Designing a minibinder for a Fusobacterium PBECR4 domain

How can a small protein grip a surface where aromatic and aliphatic side chains lie among acidic ones, and backbone groups need hydrogen-bond partners? That is the problem posed by this site on a PBECR4 domain-containing protein from Fusobacterium. All structures and binding outcomes here are computed, not measured.

The target sequence: MSYKIQETFEWFEQFNKIDIKIKGETKEFNIELENKNLPHLLGLQYINSTKNDVVMLKGRRLYNYIKFNKLSDEEILEKIKNNSPSMEESVKSRIETFQEFMENIEKSYILEKTYLNTTIKSNYLIVQSKGEEFLHLGVKQNQIASFDIIPKKDSWLETYFSRDDIKYF

The starting binder, 66 residues long: MSEPRLIRPPPEDLRIPSSLSRAELRRRYELRGWIRVVDEDGTRKIVEAWKHRETREAKLFVREER

In silico complex, binder last:
Amino acid sequence: MSYKIQETFEWFEQFNKIDIKIKGETKEFNIELENKNLPHLLGLQYINSTKNDVVMLKGRRLYNYIKFNKLSDEEILEKIKNNSPSMEESVKSRIETFQEFMENIEKSYILEKTYLNTTIKSNYLIVQSKGEEFLHLGVKQNQIASFDIIPKKDSWLETYFSRDDIKYF
Amino acid sequence: MSEPRLIRPPPEDLRIPSSLSRAELRRRYELRGWIRVVDEDGTRKIVEAWKHRETREAKLFVREER
């Protein structure tokens, strides 16, 4: 039994409710990391059945379900194979790469996009190439008038995914 | 619609050297896609995604758009 997902949860917990900064040349992102955000970044929502009569686990409840049942990687991937099989390879990629991606965040390029994809709400993409893939972290940043309040948190991690291209338009 | 802005350029270790000719680039790599961007100083650039034909390594080629 492999426990990479549990190890990633344990690693990410050290940042729970801690602000991180990600810097570009003229812009910075102040992001509060929360444990409840991690399952979606890894694609763990795909354990849910697509049937209408099933309660969807997400956010904190999904985090707690996986953590407190001590689910192995194999148990989680089996659920994904049964319920969302087309997503299995994507989820494998996310769990294998996410920790290193975040640890090397300063070695990324950053794009600001405007309405690049109506299904993705991120207005920034942080991208690395790694092995055969282009790894993408979607960040949403709110625009705030500078003379109102200087917020502690202005951005959040929205999505994480791999592609074999960078064509989003 | 405005073009995406390049807020932080690719670091050198993600890039194919700009000195590589287009002929050599196409010979060694497979084009996977590209994006027109405007960098922080207003220069229009194209960021291209390439995969090495033998190793399948994913790399970027950055060029100015005239």

Each mutant is compared with the working design, the best so far, which stays unchanged unless a mutation is kept. Mutations are always in the binder, and residues given in three-letter form are the target's unless marked otherwise.

What follows from changing lysine 51 to glutamate? This third-strand lysine lies against Glu132 and hydrogen bonds to its backbone. Predicted affinity falls sharply, and the binder can no longer be placed reliably. Repulsion between the two carboxylates is a likely cause.

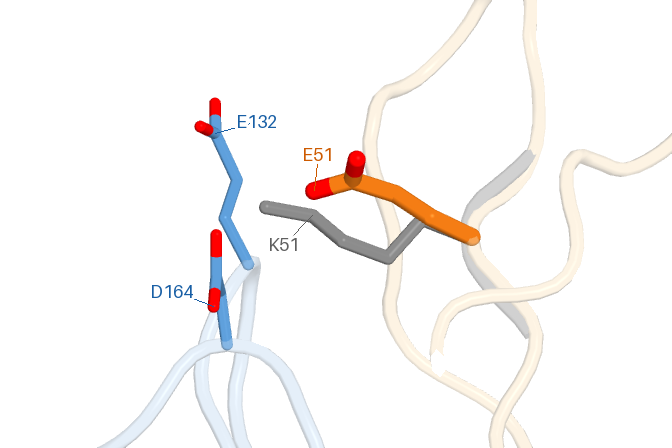
Lysine 51 (gray) to glutamate (orange), overlaid on the earlier pose, with target Glu132 and Asp164 in blue. Dashes in these pictures mark polar contacts in a single prediction; the text counts only contacts that most of the models share.

What does lysine 59 to proline do in the fourth strand, where the lysine only grazes Phe134? The modelled interface deteriorates. Proline finds no lasting partner, and packing on Ser129, Glu133 and Ile166 is lost elsewhere, perhaps because its ring distorts the strand.

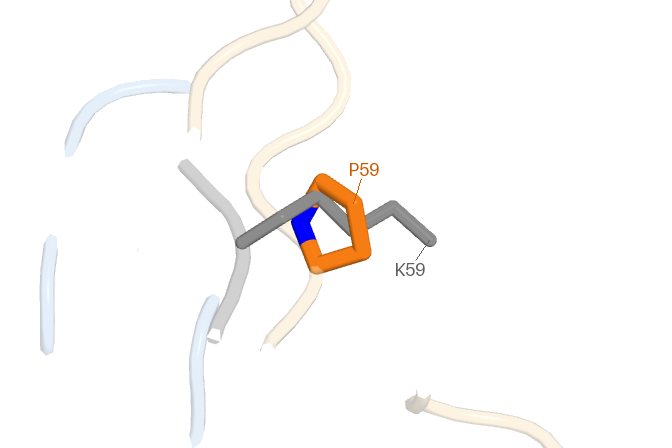
Lysine 59 to proline, with no target residue near enough to show.

How does glutamate 40 to lysine fare? The glutamate, in a loop, touches and hydrogen bonds to Thr26. Predicted affinity rises, and the mutation is kept. Lysine forms a salt bridge with Glu25, suggesting that a positive charge better suits this acidic neighbor.

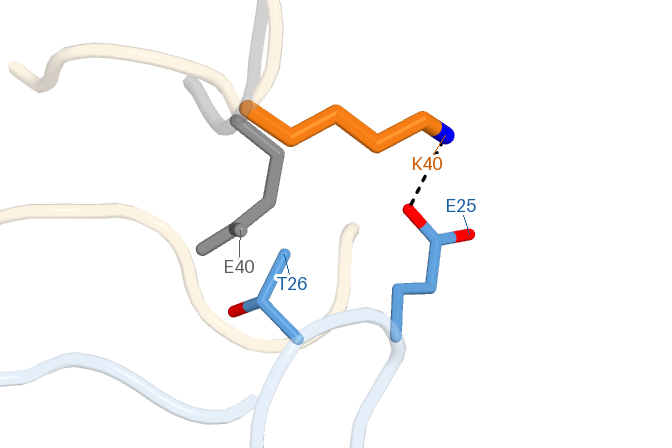
Glutamate 40 to lysine, with target Glu25 and Thr26.

What about leucine 6 to methionine, where the first strand brushes Tyr109, Ile110 and Leu111? The modelled interface improves, so methionine joins the working design. It rests on Tyr109, while binder Ile7 gains contact with Phe29 and Leu111. An unbranched, flexible side chain may let the strand settle more snugly.

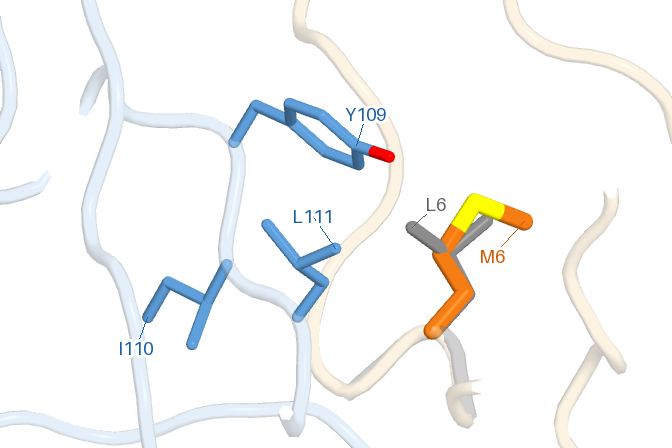
Leucine 6 to methionine, with target Tyr109, Ile110 and Leu111.

Isoleucine 35, in the binder's second strand, contacts Ile166 and Phe169. What comes of isoleucine 35 to tyrosine? Predicted affinity is higher, and tyrosine is carried forward. It packs against Leu111 and Ile166 and hydrogen bonds to Tyr109, plausibly matching a greasy patch with a polar rim.

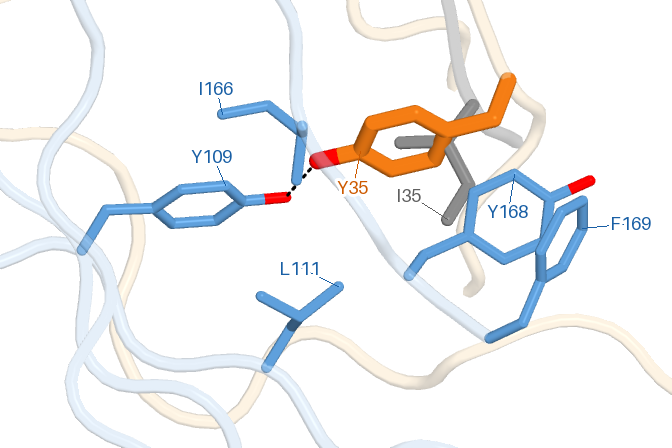
Isoleucine 35 to tyrosine, with target Tyr109, Leu111, Ile166 and Phe169.

How does the third strand respond to valine 47 to proline, given that the valine scarcely reaches Tyr109? Predicted affinity is much lower. Proline packs against Tyr109, but the hydrogen bond from binder Tyr35 and the salt bridge from binder Lys40 disappear. Lacking an amide hydrogen, proline probably disturbs the sheet that positions them.

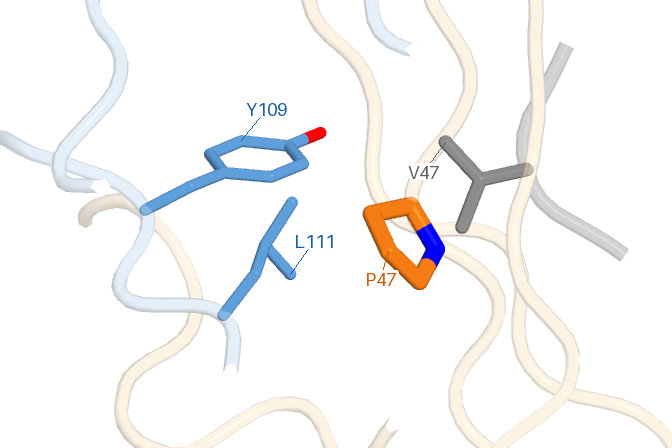
Valine 47 to proline, with target Tyr109 and Leu111.

What is the effect of tyrosine 35 to phenylalanine, which removes the hydroxyl bonded to Tyr109? The modelled interface deteriorates markedly. The ring touches Leu111, Ile166 and Phe169, but the hydrogen bond is gone and binder Pro11 leaves Tyr109. A large ring without a polar tip may sit awkwardly here.

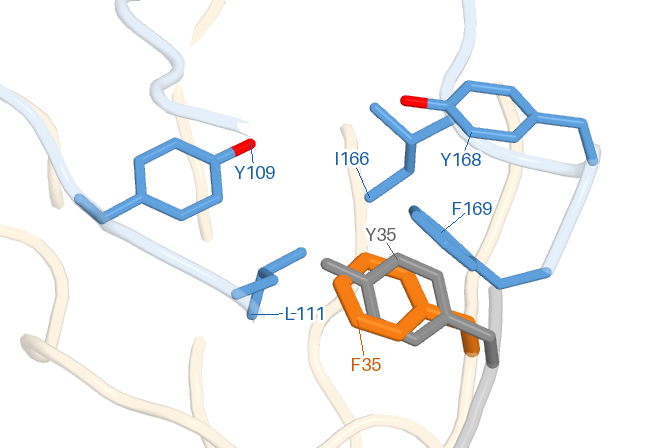
Tyrosine 35 to phenylalanine, with target Tyr109, Leu111, Ile166 and Phe169.

Near the binder's amino terminus, a glutamate skims Thr114. What does glutamate 3 to leucine do? Predicted affinity is about the same. Leucine also just skims Thr114, so neither side chain seems to contribute much.

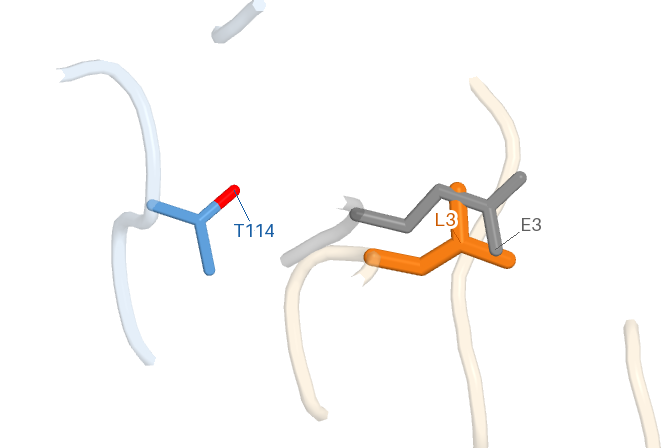
Glutamate 3 to leucine, with target Thr114.

And alanine 58 to leucine? This fourth-strand alanine touches Glu132, Glu133 and Phe134, and its backbone hydrogen bonds to Ser129 and Gly131. Predicted affinity hardly moves. Leucine adds contact with Asp164 but loses the Gly131 bond, and the two changes may cancel.

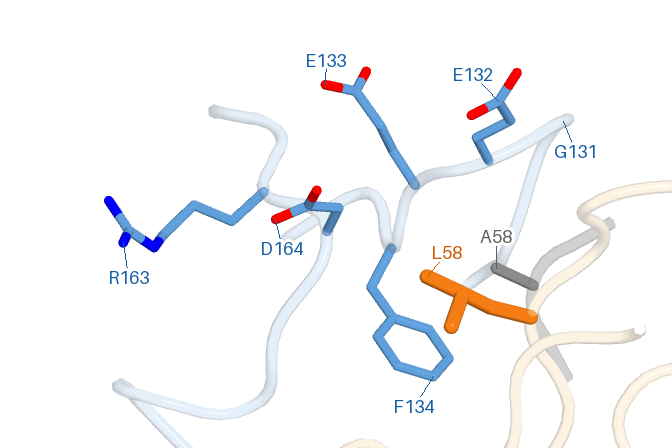
Alanine 58 to leucine, with target Gly131, Glu132, Glu133, Phe134 and Asp164.

What happens with proline 11 to glutamine, where a loop rests on Lys107, Ser108 and Tyr109? Predicted affinity falls steeply, and no dependable binding arrangement emerges. Proline's rigidity probably holds this loop in a shape that fits the target.

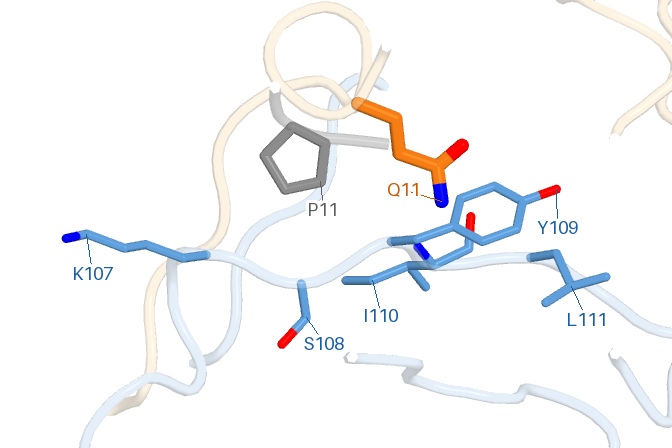
Proline 11 to glutamine, overlaid on the earlier pose, with target Lys107, Ser108 and Tyr109.

Binder Arg8, in the first strand, forms a salt bridge with Glu106, hydrogen bonds to the backbones of Lys23, Ile105, Glu106 and Ser108, and pairs backbone to backbone with Ile110. How does arginine 8 to alanine fare? Predicted affinity is essentially unchanged. Alanine retains only the pairing and packing with Ile110. Arginine's polar bonds may barely repay the cost of immobilizing it and stripping away its water.

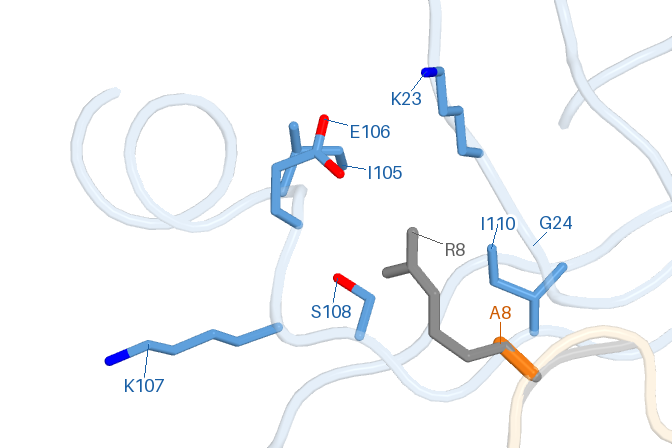
Arginine 8 to alanine, with target Lys23, Glu106, Ser108 and Ile110.

Back at the loop lying on Lys107, Ser108 and Tyr109, what of proline 11 to alanine? The modelled interface deteriorates severely. The binder shifts, alanine meets Glu106, and the first strand loses backbone bonds to Glu25 and Glu112. Together with the glutamine mutant, this suggests that proline keeps the strand aligned.

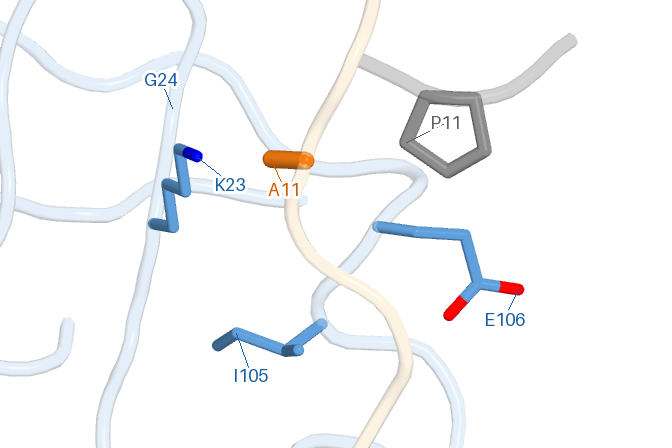
Proline 11 to alanine, with the earlier binder overlaid on the new pose near target Lys23, Gly24, Ile105 and Glu106.

What does tyrosine 35 to alanine do, removing the side chain that meets Tyr109, Leu111 and Ile166? Predicted affinity stays roughly level. Alanine touches only Phe169, so the hydrogen bond appears dispensable. Since isoleucine and phenylalanine both trail tyrosine, bulk may carry a cost here that the hydroxyl offsets.

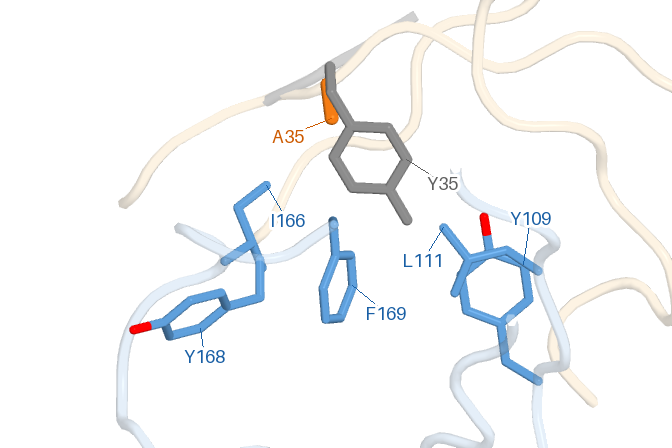
Tyrosine 35 to alanine, with target Tyr109, Leu111, Ile166 and Phe169.

How about alanine 49 to tyrosine, where the third strand touches Phe134? The mutant has similar predicted affinity. Tyrosine keeps that contact, reaches Ile166 and hydrogen bonds to His136. Losses elsewhere, including binder Lys51's packing on Glu132, may balance these gains.

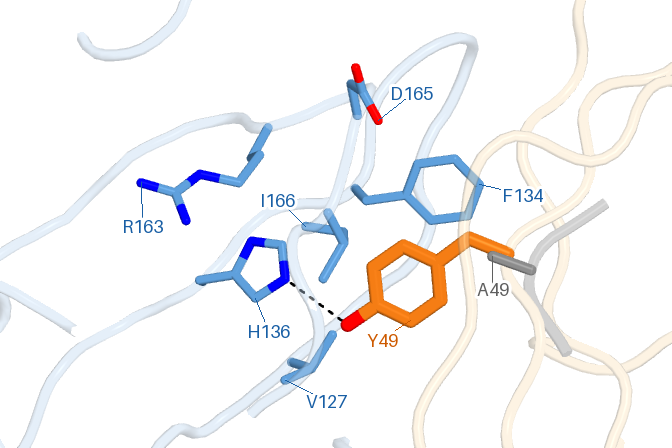
Alanine 49 to tyrosine, with target Phe134, His136 and Ile166.

What results from glutamate 3 to lysine, at the position that skims Thr114? Predicted affinity is far lower. Lysine has no stable partner, while binder Arg8 loses its bond to the Glu106 backbone and binder Pro11 leaves Tyr109. Leucine is tolerated, so the positive charge may be responsible, but the contacts do not explain so large an effect.

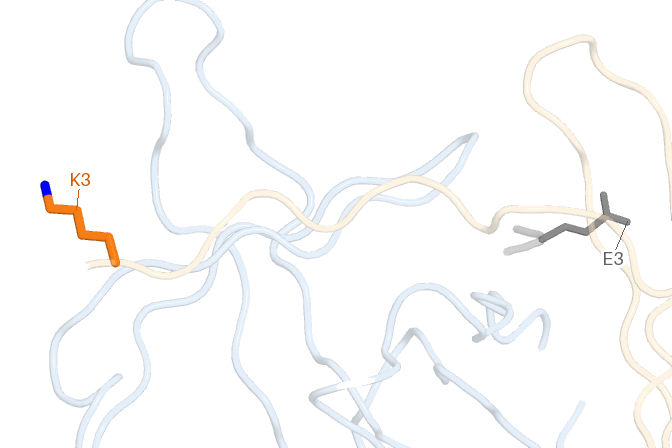
Glutamate 3 to lysine, with the earlier binder overlaid on the new pose and no target residue near enough to show.

What about arginine 8 to leucine, replacing the side chain bonded to Glu106 and the surrounding backbone? Predicted affinity falls a long way. Leucine keeps the Ile110 pairing and presses on Ile22 and Lys23, but binder Ile7 loses its backbone bond to Glu25. As alanine is tolerated, branched, greasy bulk in a polar recess is the likelier problem than the missing charge.

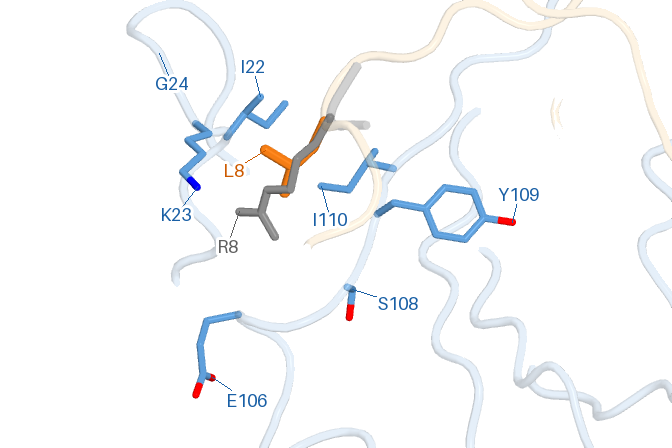
Arginine 8 to leucine, with target Ile22, Lys23, Glu106 and Ile110.

How does alanine 49 to valine turn out, at the contact with Phe134? Predicted affinity is lower. Valine gains no new partner, and binder Ala58 loses its backbone bond to Ser129. The larger tyrosine fits, so branching next to the backbone may matter more than size.

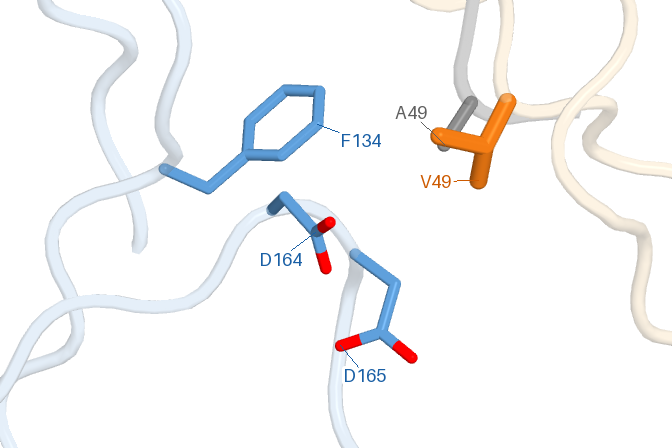
Alanine 49 to valine, with target Phe134, Asp164 and Asp165.

In the fourth strand, a glutamate lightly touches Gly131. What follows from glutamate 57 to tyrosine? The modelled interface deteriorates. Tyrosine lies against Gly131 and no other contact changes, leaving the reason unclear.

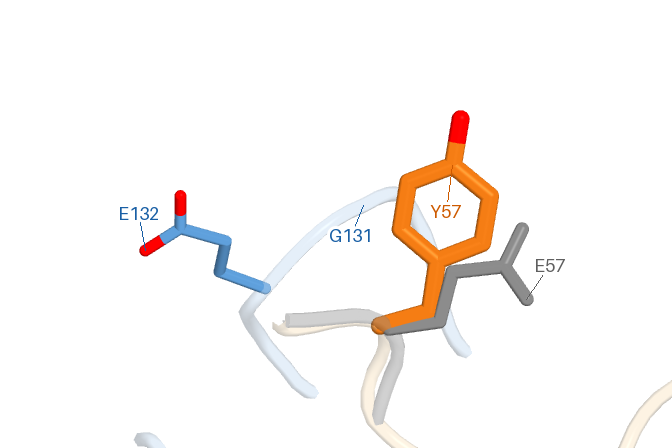
Glutamate 57 to tyrosine, with target Gly131 and Glu132.

What does proline 10 to serine do, where the loop's proline ring rests on Tyr109? Predicted affinity falls greatly, and the binder's placement becomes uncertain. Serine probably gives up both ring-to-ring packing and loop stiffness.

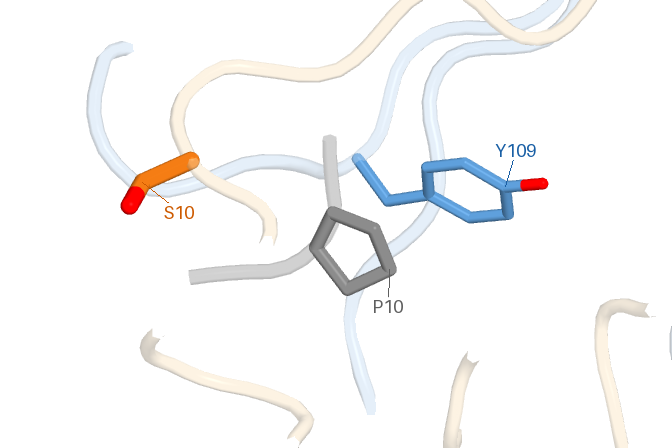
Proline 10 to serine, overlaid on the earlier pose, with target Tyr109.

The best design overall combines glutamate 40 to lysine, leucine 6 to methionine and isoleucine 35 to tyrosine. Its interface is modelled with confidence, and its predicted affinity is far higher than that of the starting binder.

Its sequence: MSEPRMIRPPPEDLRIPSSLSRAELRRRYELRGWYRVVDKDGTRKIVEAWKHRETREAKLFVREER

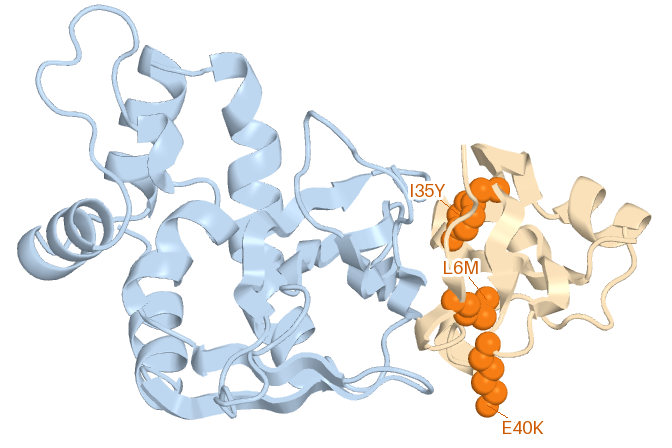
The final complex, with the target pale blue, the binder pale orange and the mutated side chains as orange spheres.

The predictions favor a binder whose first strand bonds through its backbone to Glu25, Ile110 and Glu112, with methionine at position 6, isoleucine at 7 and prolines at 10 and 11 packing on and around Tyr109. They favor lysine at binder position 40 facing Glu25, and lysine over glutamate at 51 beside Glu132. Binder Ala49, Ala58 and Leu60 cover Phe134, with room for tyrosine at 49 or leucine at 58 but no clear gain. Binder position 35 accepts tyrosine or alanine, and position 8 arginine or alanine, so more contacts need not mean higher predicted affinity.

Within the binder, the predictions argue against replacing the prolines at 10 and 11 or putting proline into the strands at 47 and 59. They also disfavor leucine at 8, phenylalanine at 35, valine at 49, tyrosine at 57 and lysine at 3.